# Fitting a nanobody to an AsnC family regulator

A tyrosine sits on a helix of the AsnC family transcriptional regulator from Nitrososphaerota, offering a binder a broad ring to lean on and a hydroxyl for hydrogen bonding. Around it lie polar helix residues and loops rich in acidic side chains. Here we compare variants of a 120-residue nanobody at this site, each a single substitution in the current lead, meaning the best design so far. However plausible they look, the structures and binding effects are all computed, not measured.

Target sequence: MIHEILVICNDGKRDYAIERLKEFQDIQTIEQRKNQNEILAKVESDDKNYVTTNVVQRIQAIDGIDQASIRPL

Starting nanobody: QVQLQESGGGLVQPGGSLRLSCAASGFISSNSELSWVRQAPGEGREWVSSIYVRRGRTFYAKSVKGRFTIARDNVKNTLYLLMDSLKSDDTAVYYCAKSKGGPLGGSVSWGQGTQVTVSS

Predicted complex (target, then binder):
């Protein structure tokens, strides 16, 4: 199952956040959104607990990230 | 398939220390992620810390950074969480987890958990 994670960065932090997201072994794609503070990350996993904890919450722990959440659908 | 068993939990006073262990039975590939995740009563699971096996790179939740240390003993095939300066907010069941590396992911293995209770 593919999970889409919307990442919202503080101003000027998107490039830093992208480099930190590249360190994740599980993130398949990292897309820069039209909004200069937004990143869309895609993760394939059948374990929702793992995605919620090891991906989403770990993203939230990156300096310069304001929010990270799994997009519905 | 890897089986994981946590141990080392217990009752401790605030400011105390504990070391949790997670013994793995089975092969852990170099591209694996090992992690600790906790769940307090009535709460969802909260990621605590991860280590990538290949290079030993570590990651910590902001709530535990500076107080907890994740470590691995490759010879014993055991993951540790060294917890210092424990607070009541650290009370939870602590699970270890192993995930396959790479974007095609696979099953994640979870342990059964060990209880940590921090109370005055």
């Amino acid at each position: 199952m593919i999970h889409e994670i919307l990442v919202i960065c503080n101003d000027g932090k998107r490039d830093y956040a992208i480099e930190r997201l590249k360190e994740f072994q599980d993130i398949q794609t990292i897309e820069q959104r039209k909004n200069q503070n937004e990143i869309l990350a895609k993760v394939e996993s059948d374990d929702k607990n793992y995605v919620t904890t090891n991906v989403v919450q770990r993203i939230q722990a990156i300096d310069g990230i304001d929010q990270a959440s799994i997009r519905p659908l | 398939q890897v089986q994981l068993q946590e141990s080392g939990g217990g009752l401790v006073q605030p400011g105390g220390s504990l070391r949790l262990s997670c013994a793995a039975s089975g092969f852990i590939s170099s591209n694996s992620e090992l992690s600790w995740v906790r769940q307090a009563p009535g709460e969802g699971r909260e990621w605590v810390s991860s280590i990538y096996v290949r290079r030993g790179r570590t990651f910590y939740a902001k709530s535990v950074k500076g107080r907890f240390t994740i470590a691995r003993d490759n010879v014993k095939n055991t993951l540790y969480l060294l917890m210092d300066s424990l607070k009541s907010d650290d009370t939870a069941v602590y699970y270890c987890a192993k995930s396959k590396g790479g974007p095609l992911g696979g099953s994640v293995s979870w342990g059964q958990g060990t209880q940590v209770t921090v109370s005055s």

Numbering runs sequentially along each chain, without an antibody scheme. In the starting model, that tyrosine, the target's Tyr50, meets the binder's Glu33, Ser99, Val108 and Trp110. The binder's framework Trp47 lies along the same helix, while its three binding loops, CDR1 to CDR3, reach the target's stretch from Glu23 to Gln28.

## CDR3 and the CDR2 tyrosine

Round 1. Here's my read on G106T: probably a large loss in predicted affinity. Gly106 in CDR3 has no lasting contact with the target, and with threonine there, the nanobody cannot be placed reliably. The loop as it stands may struggle to accommodate a branched residue, though the contacts give no explanation.

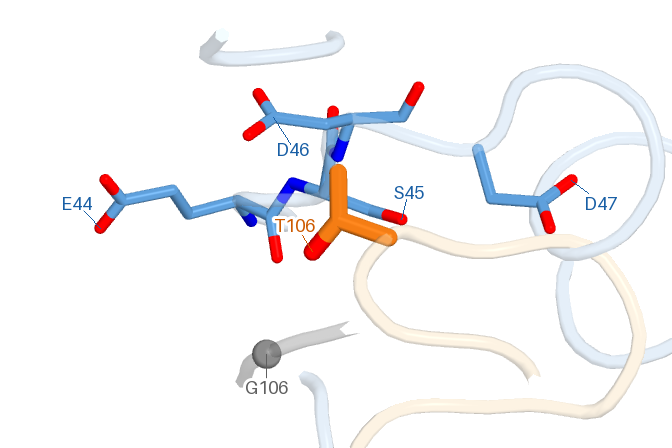
G106T laid onto the earlier design's pose, with the old side chain gray, the new one orange, and target residues Glu44, Ser45, Asp46 and Asp47 blue. These views use one predicted model apiece and draw its polar contacts as dashes; a bond that most other predictions lack is treated as absent in the text.

Round 2. Following Y52F, the complex shows severely impaired binding in the prediction. Tyr52 in CDR2 rests against the target's Gln25 and hydrogen-bonds to its Arg58 and to the backbone of its Glu23 and Gln25. Phenylalanine keeps the ring but yields no dependable binding arrangement, which suggests that the hydroxyl helps anchor this loop.

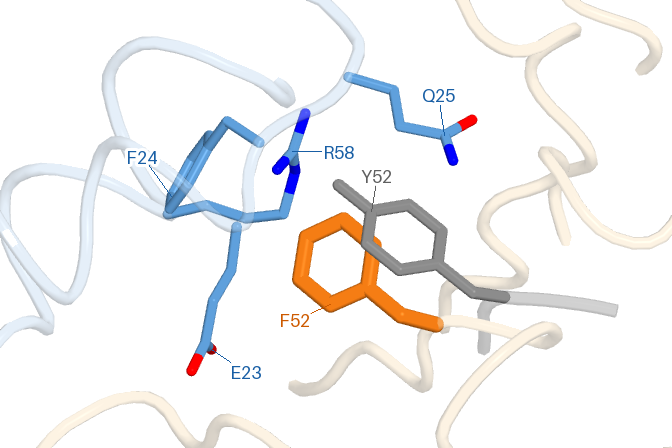
Y52F beside target residues Glu23, Phe24, Gln25 and Arg58.

Round 3. Where P103Q is made, predicted affinity is roughly preserved. The backbone of CDR3's Pro103 hydrogen-bonds to the target's Gln28, whereas glutamine only grazes that residue. The bond seems to matter little, but with no advantage to the change, proline stays.

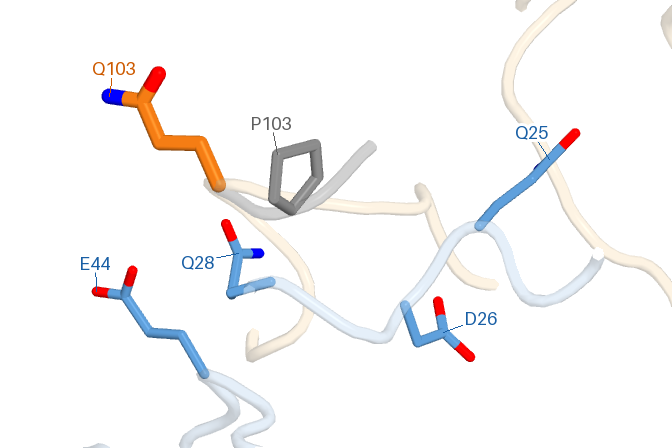
P103Q with target residues Gln25, Asp26, Gln28 and Glu44.

## CDR1 and CDR2 beside the target's Glu23 and Gln25

Round 4. Upon S32R, the complex is expected to form far less readily. Ser32 in CDR1 just brushes the target's Gln25, and the arginine variant finds no convincing fit. A long, charged side chain may be too much for this spot, even on an acidic target.

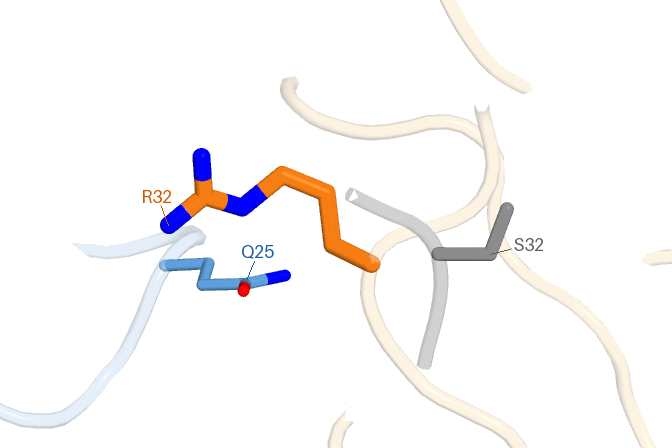
S32R laid onto the earlier design's pose, with the target's Gln25.

Round 5. Carrying R57G, the binder is predicted to engage the target far less readily. Arg57 in CDR2 forms a salt bridge with the target's Glu23, despite lying near the like charge of the target's Arg20. Glycine leaves the binder's placement uncertain, plausibly because that bridge is gone. The starting design remains the current lead.

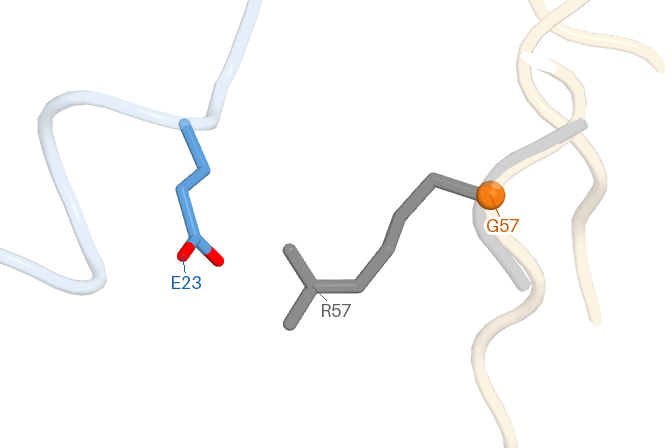
R57G laid onto the earlier design's pose, with the target's Glu23.

## Around the target's Glu44 and Glu23

Round 6. Owing to L104G, the modelled complex strengthens, and this variant becomes the current lead. Leu104 in CDR3 has no regular partner, while glycine comes lightly against the target's Gln28 and Glu44. The binder's Tyr52 also loses its bond to the target's Glu23 backbone, so the contacts hardly explain the gain. Perhaps a greasy leucine with nowhere to bury itself suits these polar surroundings poorly.

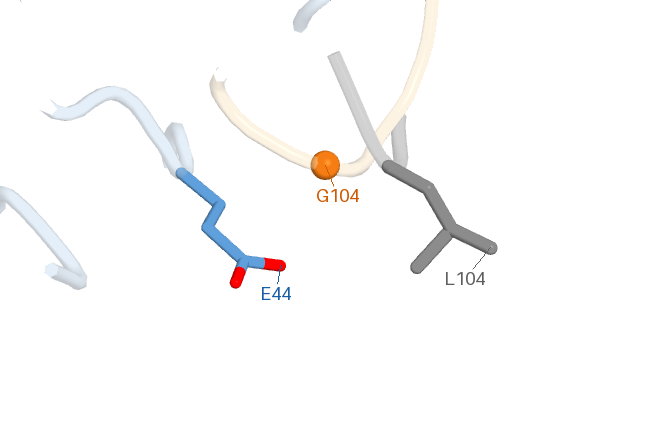
L104G beside the target's Glu44.

Round 7. My read on R57Y: probably a steep drop in predicted affinity. The binder's Arg57 pairs with the target's Glu23, and with tyrosine in its place no trustworthy complex emerges. Bulk and a hydroxyl apparently cannot stand in for positive charge, so arginine stays.

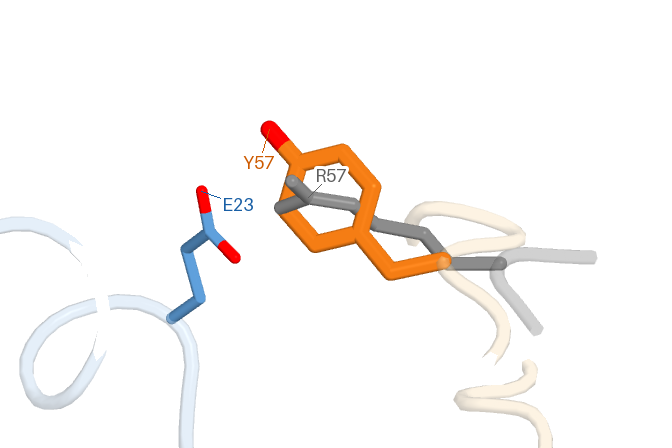
R57Y beside the target's Glu23.

## CDR3 across the target's loops

Round 8. Following G101P, the complex shows essentially unchanged binding in the model. Gly101 in CDR3 skims the target's Gln25, while proline presses against both Gln25 and Asp26. The binder's Tyr52 gains a hydrogen bond to that aspartate, and its Phe59 meets the target's Phe24.

In exchange, the binder's Gly102 loses a backbone bond with the target's Gln25, and its Trp110 leaves the target's Asn49. Gains and losses may cancel, and the substitution is not kept.

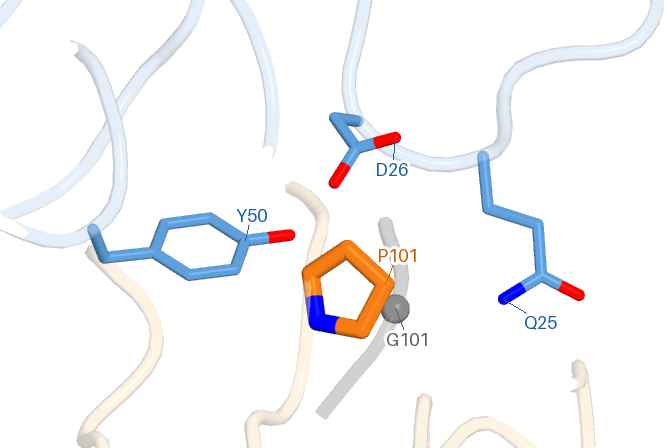
G101P with target residues Gln25, Asp26 and Tyr50.

Round 9. Where G106T is made in the current lead, predicted affinity climbs, and the substitution is carried forward. Glycine has no stable contact here, but threonine's backbone hydrogen-bonds to the target's Glu44 backbone and to its Ser45, and the residue settles against the target's Tyr50. The binder's Arg45 also reaches the target's Asn49, while its Gly102 gives up the backbone bond to the target's Gln25.

The same substitution fares badly in round 1, and the only difference is the binder's position 104. Removing that leucine probably lets CDR3 adopt a shape in which threonine is useful.

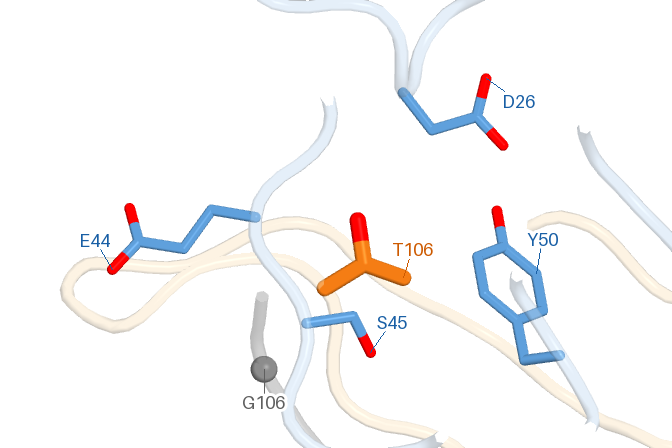
G106T, with the old binder laid onto the new pose, among target residues Asp26, Glu44, Ser45 and Tyr50.

Round 10. Upon G101P, the complex is expected to form more readily, giving a new current lead. In the Thr106 background, the binder's Gly101 has no consistent contact, and proline supplies a ring that rests on the target's Gln25. The salt bridge from the binder's Glu33 to the target's Arg58 disappears. Why the difference from round 8? One possibility is that the binder's Gly102 has already lost its backbone bond, so proline no longer pays that price.

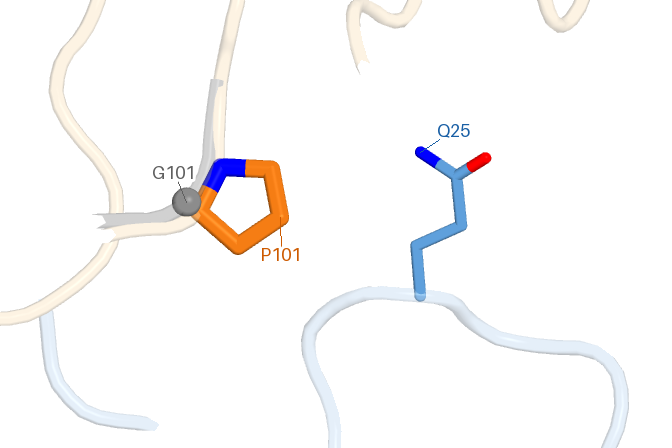
G101P beside the target's Gln25.

## Side chains along CDR2 and CDR3

Round 11. With Y52D, the binder is predicted to bind less readily. In the current lead, Tyr52 has all its starting contacts, including the bond to the target's Glu23 backbone. Aspartate manages only hydrogen bonding to the target's Gln25, probably because it lacks the ring's reach and surface.

Nearby, the binder's Asn31 and Glu33 lose their bonds to the target's Gln25 and Asn54, respectively. Glu33 regains its bridge to the target's Arg58 and escapes the like charge of the target's Asp26, but this seems insufficient. Tyrosine stays.

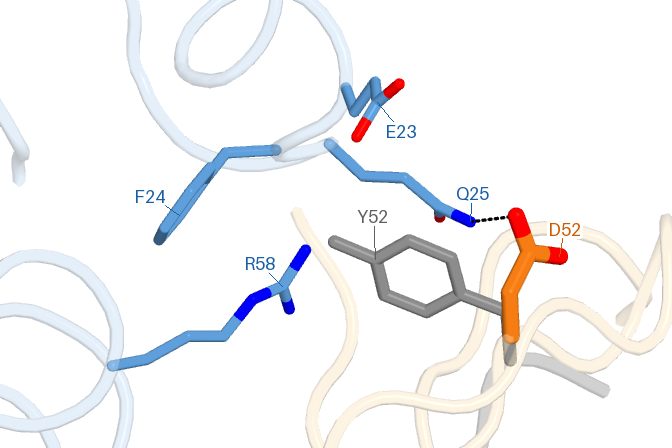
Y52D with target residues Glu23, Phe24, Gln25 and Arg58.

Round 12. Owing to T106S, the modelled complex weakens. Serine preserves the backbone bonds to the target's Glu44 and Ser45 but loses the contact with its Tyr50. Since the two side chains differ by just a methyl group, that small nonpolar patch against the ring likely accounts for threonine's advantage. Threonine is retained.

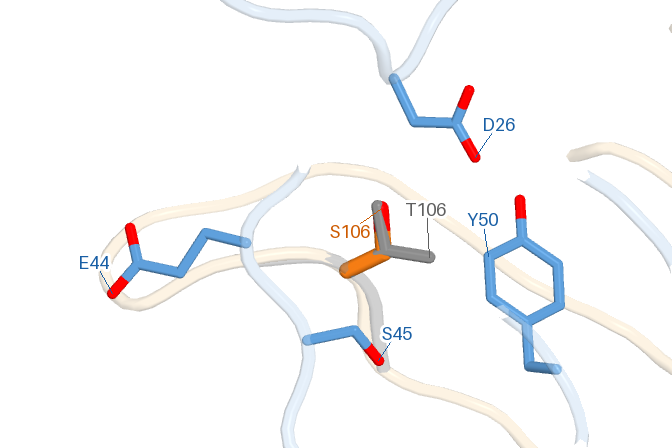
T106S with target residues Asp26, Glu44, Ser45 and Tyr50.

Round 13. Here's my read on R57Y in this background: probably a loss in predicted affinity. The salt bridge to the target's Glu23 goes, and tyrosine finds no lasting partner. The penalty is milder than in round 7, perhaps because CDR3 now holds more of the interface, but arginine keeps its place.

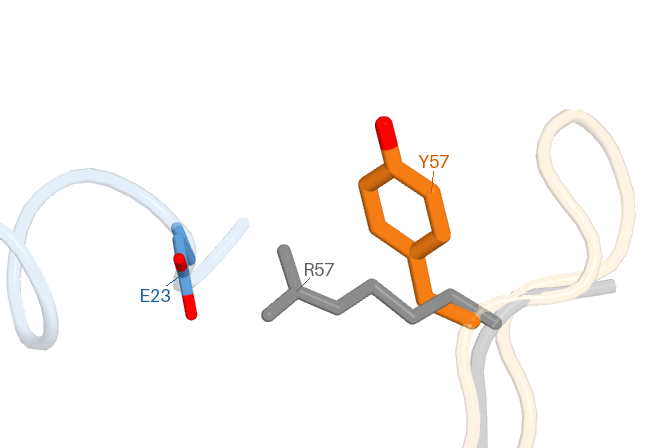
R57Y with the target's Glu23.

Round 14. Following G104Q, the complex shows about the same computed binding, and the current lead stands. Glycine and glutamine both make only glancing contact with the target's Glu44. Tolerance of a sizeable polar side chain suggests that round 6 owes more to removing leucine than to glycine's flexibility.

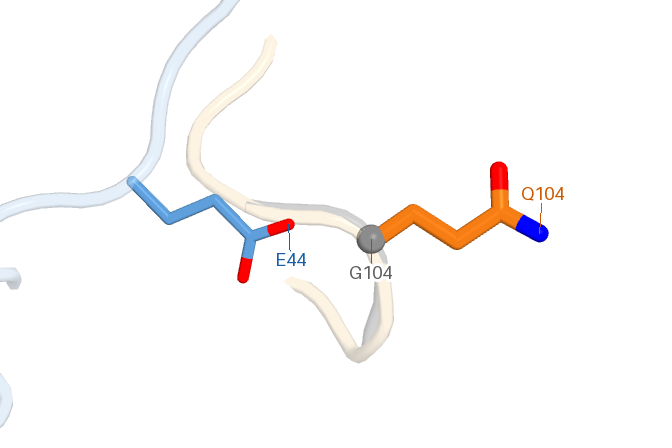
G104Q beside the target's Glu44.

## The rings around the target's Arg58

Round 15. Where F59Q is made, predicted affinity falls sharply. Phe59 in CDR2 lies against the target's Arg58, and aromatic rings are good partners for arginine's flat, charged end. Glutamine merely brushes that arginine and the target's Phe24.

The binder's Glu33, Arg45 and Tyr52 also lose contacts with the target's Asn54, Asn49 and Glu23, respectively. The returning Glu33 salt bridge and a new contact from the binder's Thr106 to the target's Asp26 do not appear to compensate.

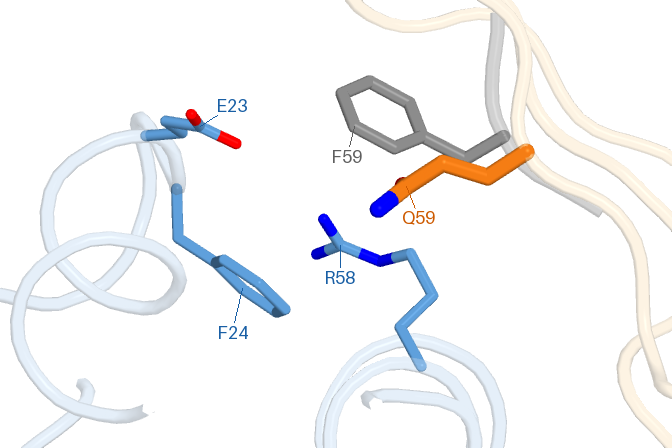
F59Q with target residues Glu23, Phe24 and Arg58.

Round 16. Upon F59D, the complex is expected to form far less readily. An acid near the target's Arg58 could in principle form a salt bridge, but the short aspartate scarcely reaches it, and it is the binder's Glu33 that pairs with it. Both polar replacements point to the ring's broad surface as what matters, and phenylalanine stays.

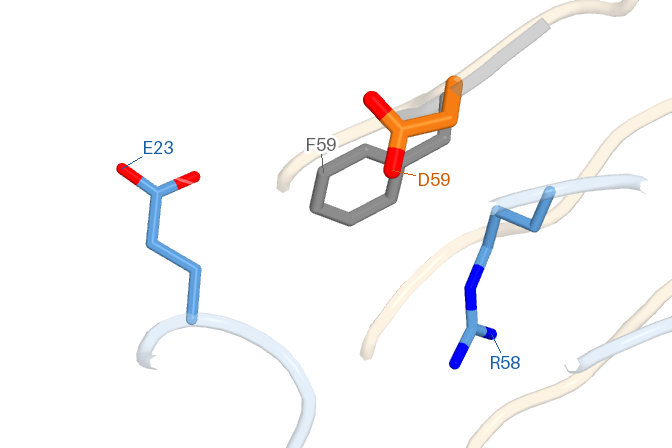
F59D with target residues Glu23 and Arg58.

Round 17. Bearing Y52L, the binder is predicted to bind less readily. Leucine still leans on the target's Gln25 but makes none of tyrosine's hydrogen bonds. The binder's Glu33 bridges to the target's Arg58 and its Thr106 meets the target's Asp26, yet the variant is not kept. Together with phenylalanine and aspartate, leucine suggests that this position needs both packing and a well-placed polar tip.

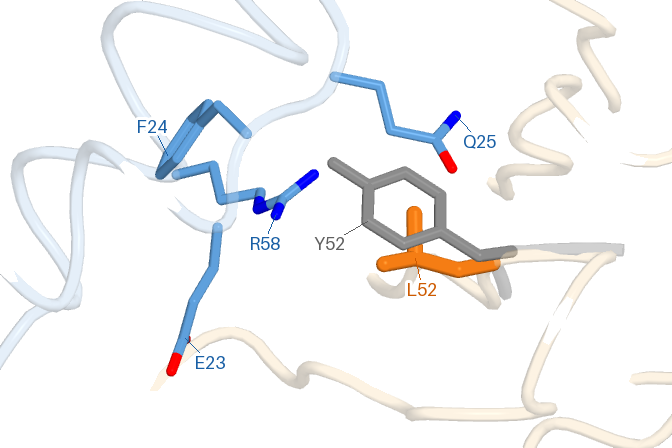
Y52L with target residues Glu23, Phe24, Gln25 and Arg58.

## The base of CDR3 against the helix

Round 18. Owing to S99Y, the modelled complex weakens greatly. The binder's small Ser99 sits against the target's Tyr50. Tyrosine touches both that residue and the target's Asn54, but the whole nanobody shifts.

The binder's Ser35, Val37 and Arg45 lose their respective contacts with the target's Asn54, Thr53 and Asn49, while its Glu33, Trp47 and Tyr52 pick up the target's Arg58, Ala61 and Phe24. The larger side chain probably acts as a wedge against the helix, and serine stays.

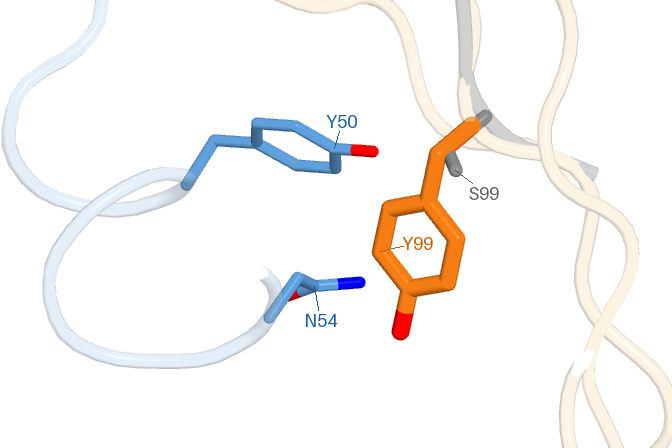
S99Y, with the old binder laid onto the new pose, beside target residues Tyr50 and Asn54.

## The whole interface

The best design is the lead from round 10, which combines L104G, G106T and G101P, all in CDR3. It is predicted to bind far better than the start, and its interface is modelled with confidence.

Final nanobody: QVQLQESGGGLVQPGGSLRLSCAASGFISSNSELSWVRQAPGEGREWVSSIYVRRGRTFYAKSVKGRFTIARDNVKNTLYLLMDSLKSDDTAVYYCAKSKPGPGGTSVSWGQGTQVTVSS

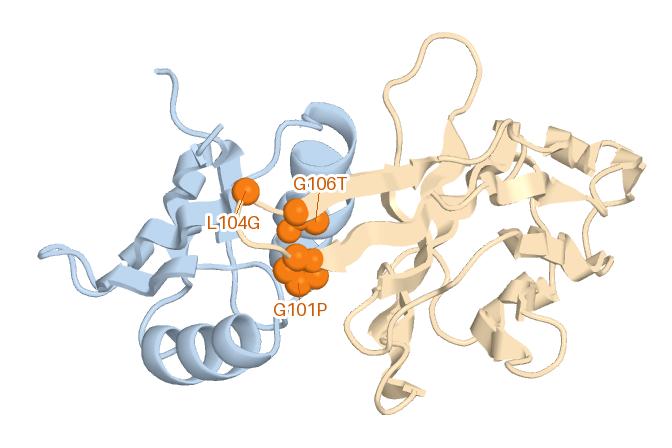
The whole final complex, with the target pale blue, the binder pale orange and the side chains that differ from the start as orange spheres.

The predictions favor a binder that covers the helix carrying the target's Tyr50 and grips the neighboring loops. The binder's Glu33, Ser35, Val37, Arg45, Trp47, Val108 and Trp110 line that helix, though no round tests them. In CDR2, the favored residues are tyrosine at 52 for packing and hydrogen bonds, arginine at 57 opposite the target's Glu23, and phenylalanine at 59 against the target's Arg58.

In CDR3, the predictions favor a small residue at 99 and glycine or glutamine at 104. With leucine gone from 104, threonine at 106 suits the target's Tyr50, and with that threonine present, proline at 101 improves the modelled fit at the target's Gln25.

They argue against bulky replacements for the binder's Ser32 and Ser99, and against giving up CDR2's rings, hydroxyl or positive charge. They also give little reason to chase the salt bridge between the binder's Glu33 and the target's Arg58, which appears in several lower-ranked variants and is absent from the best.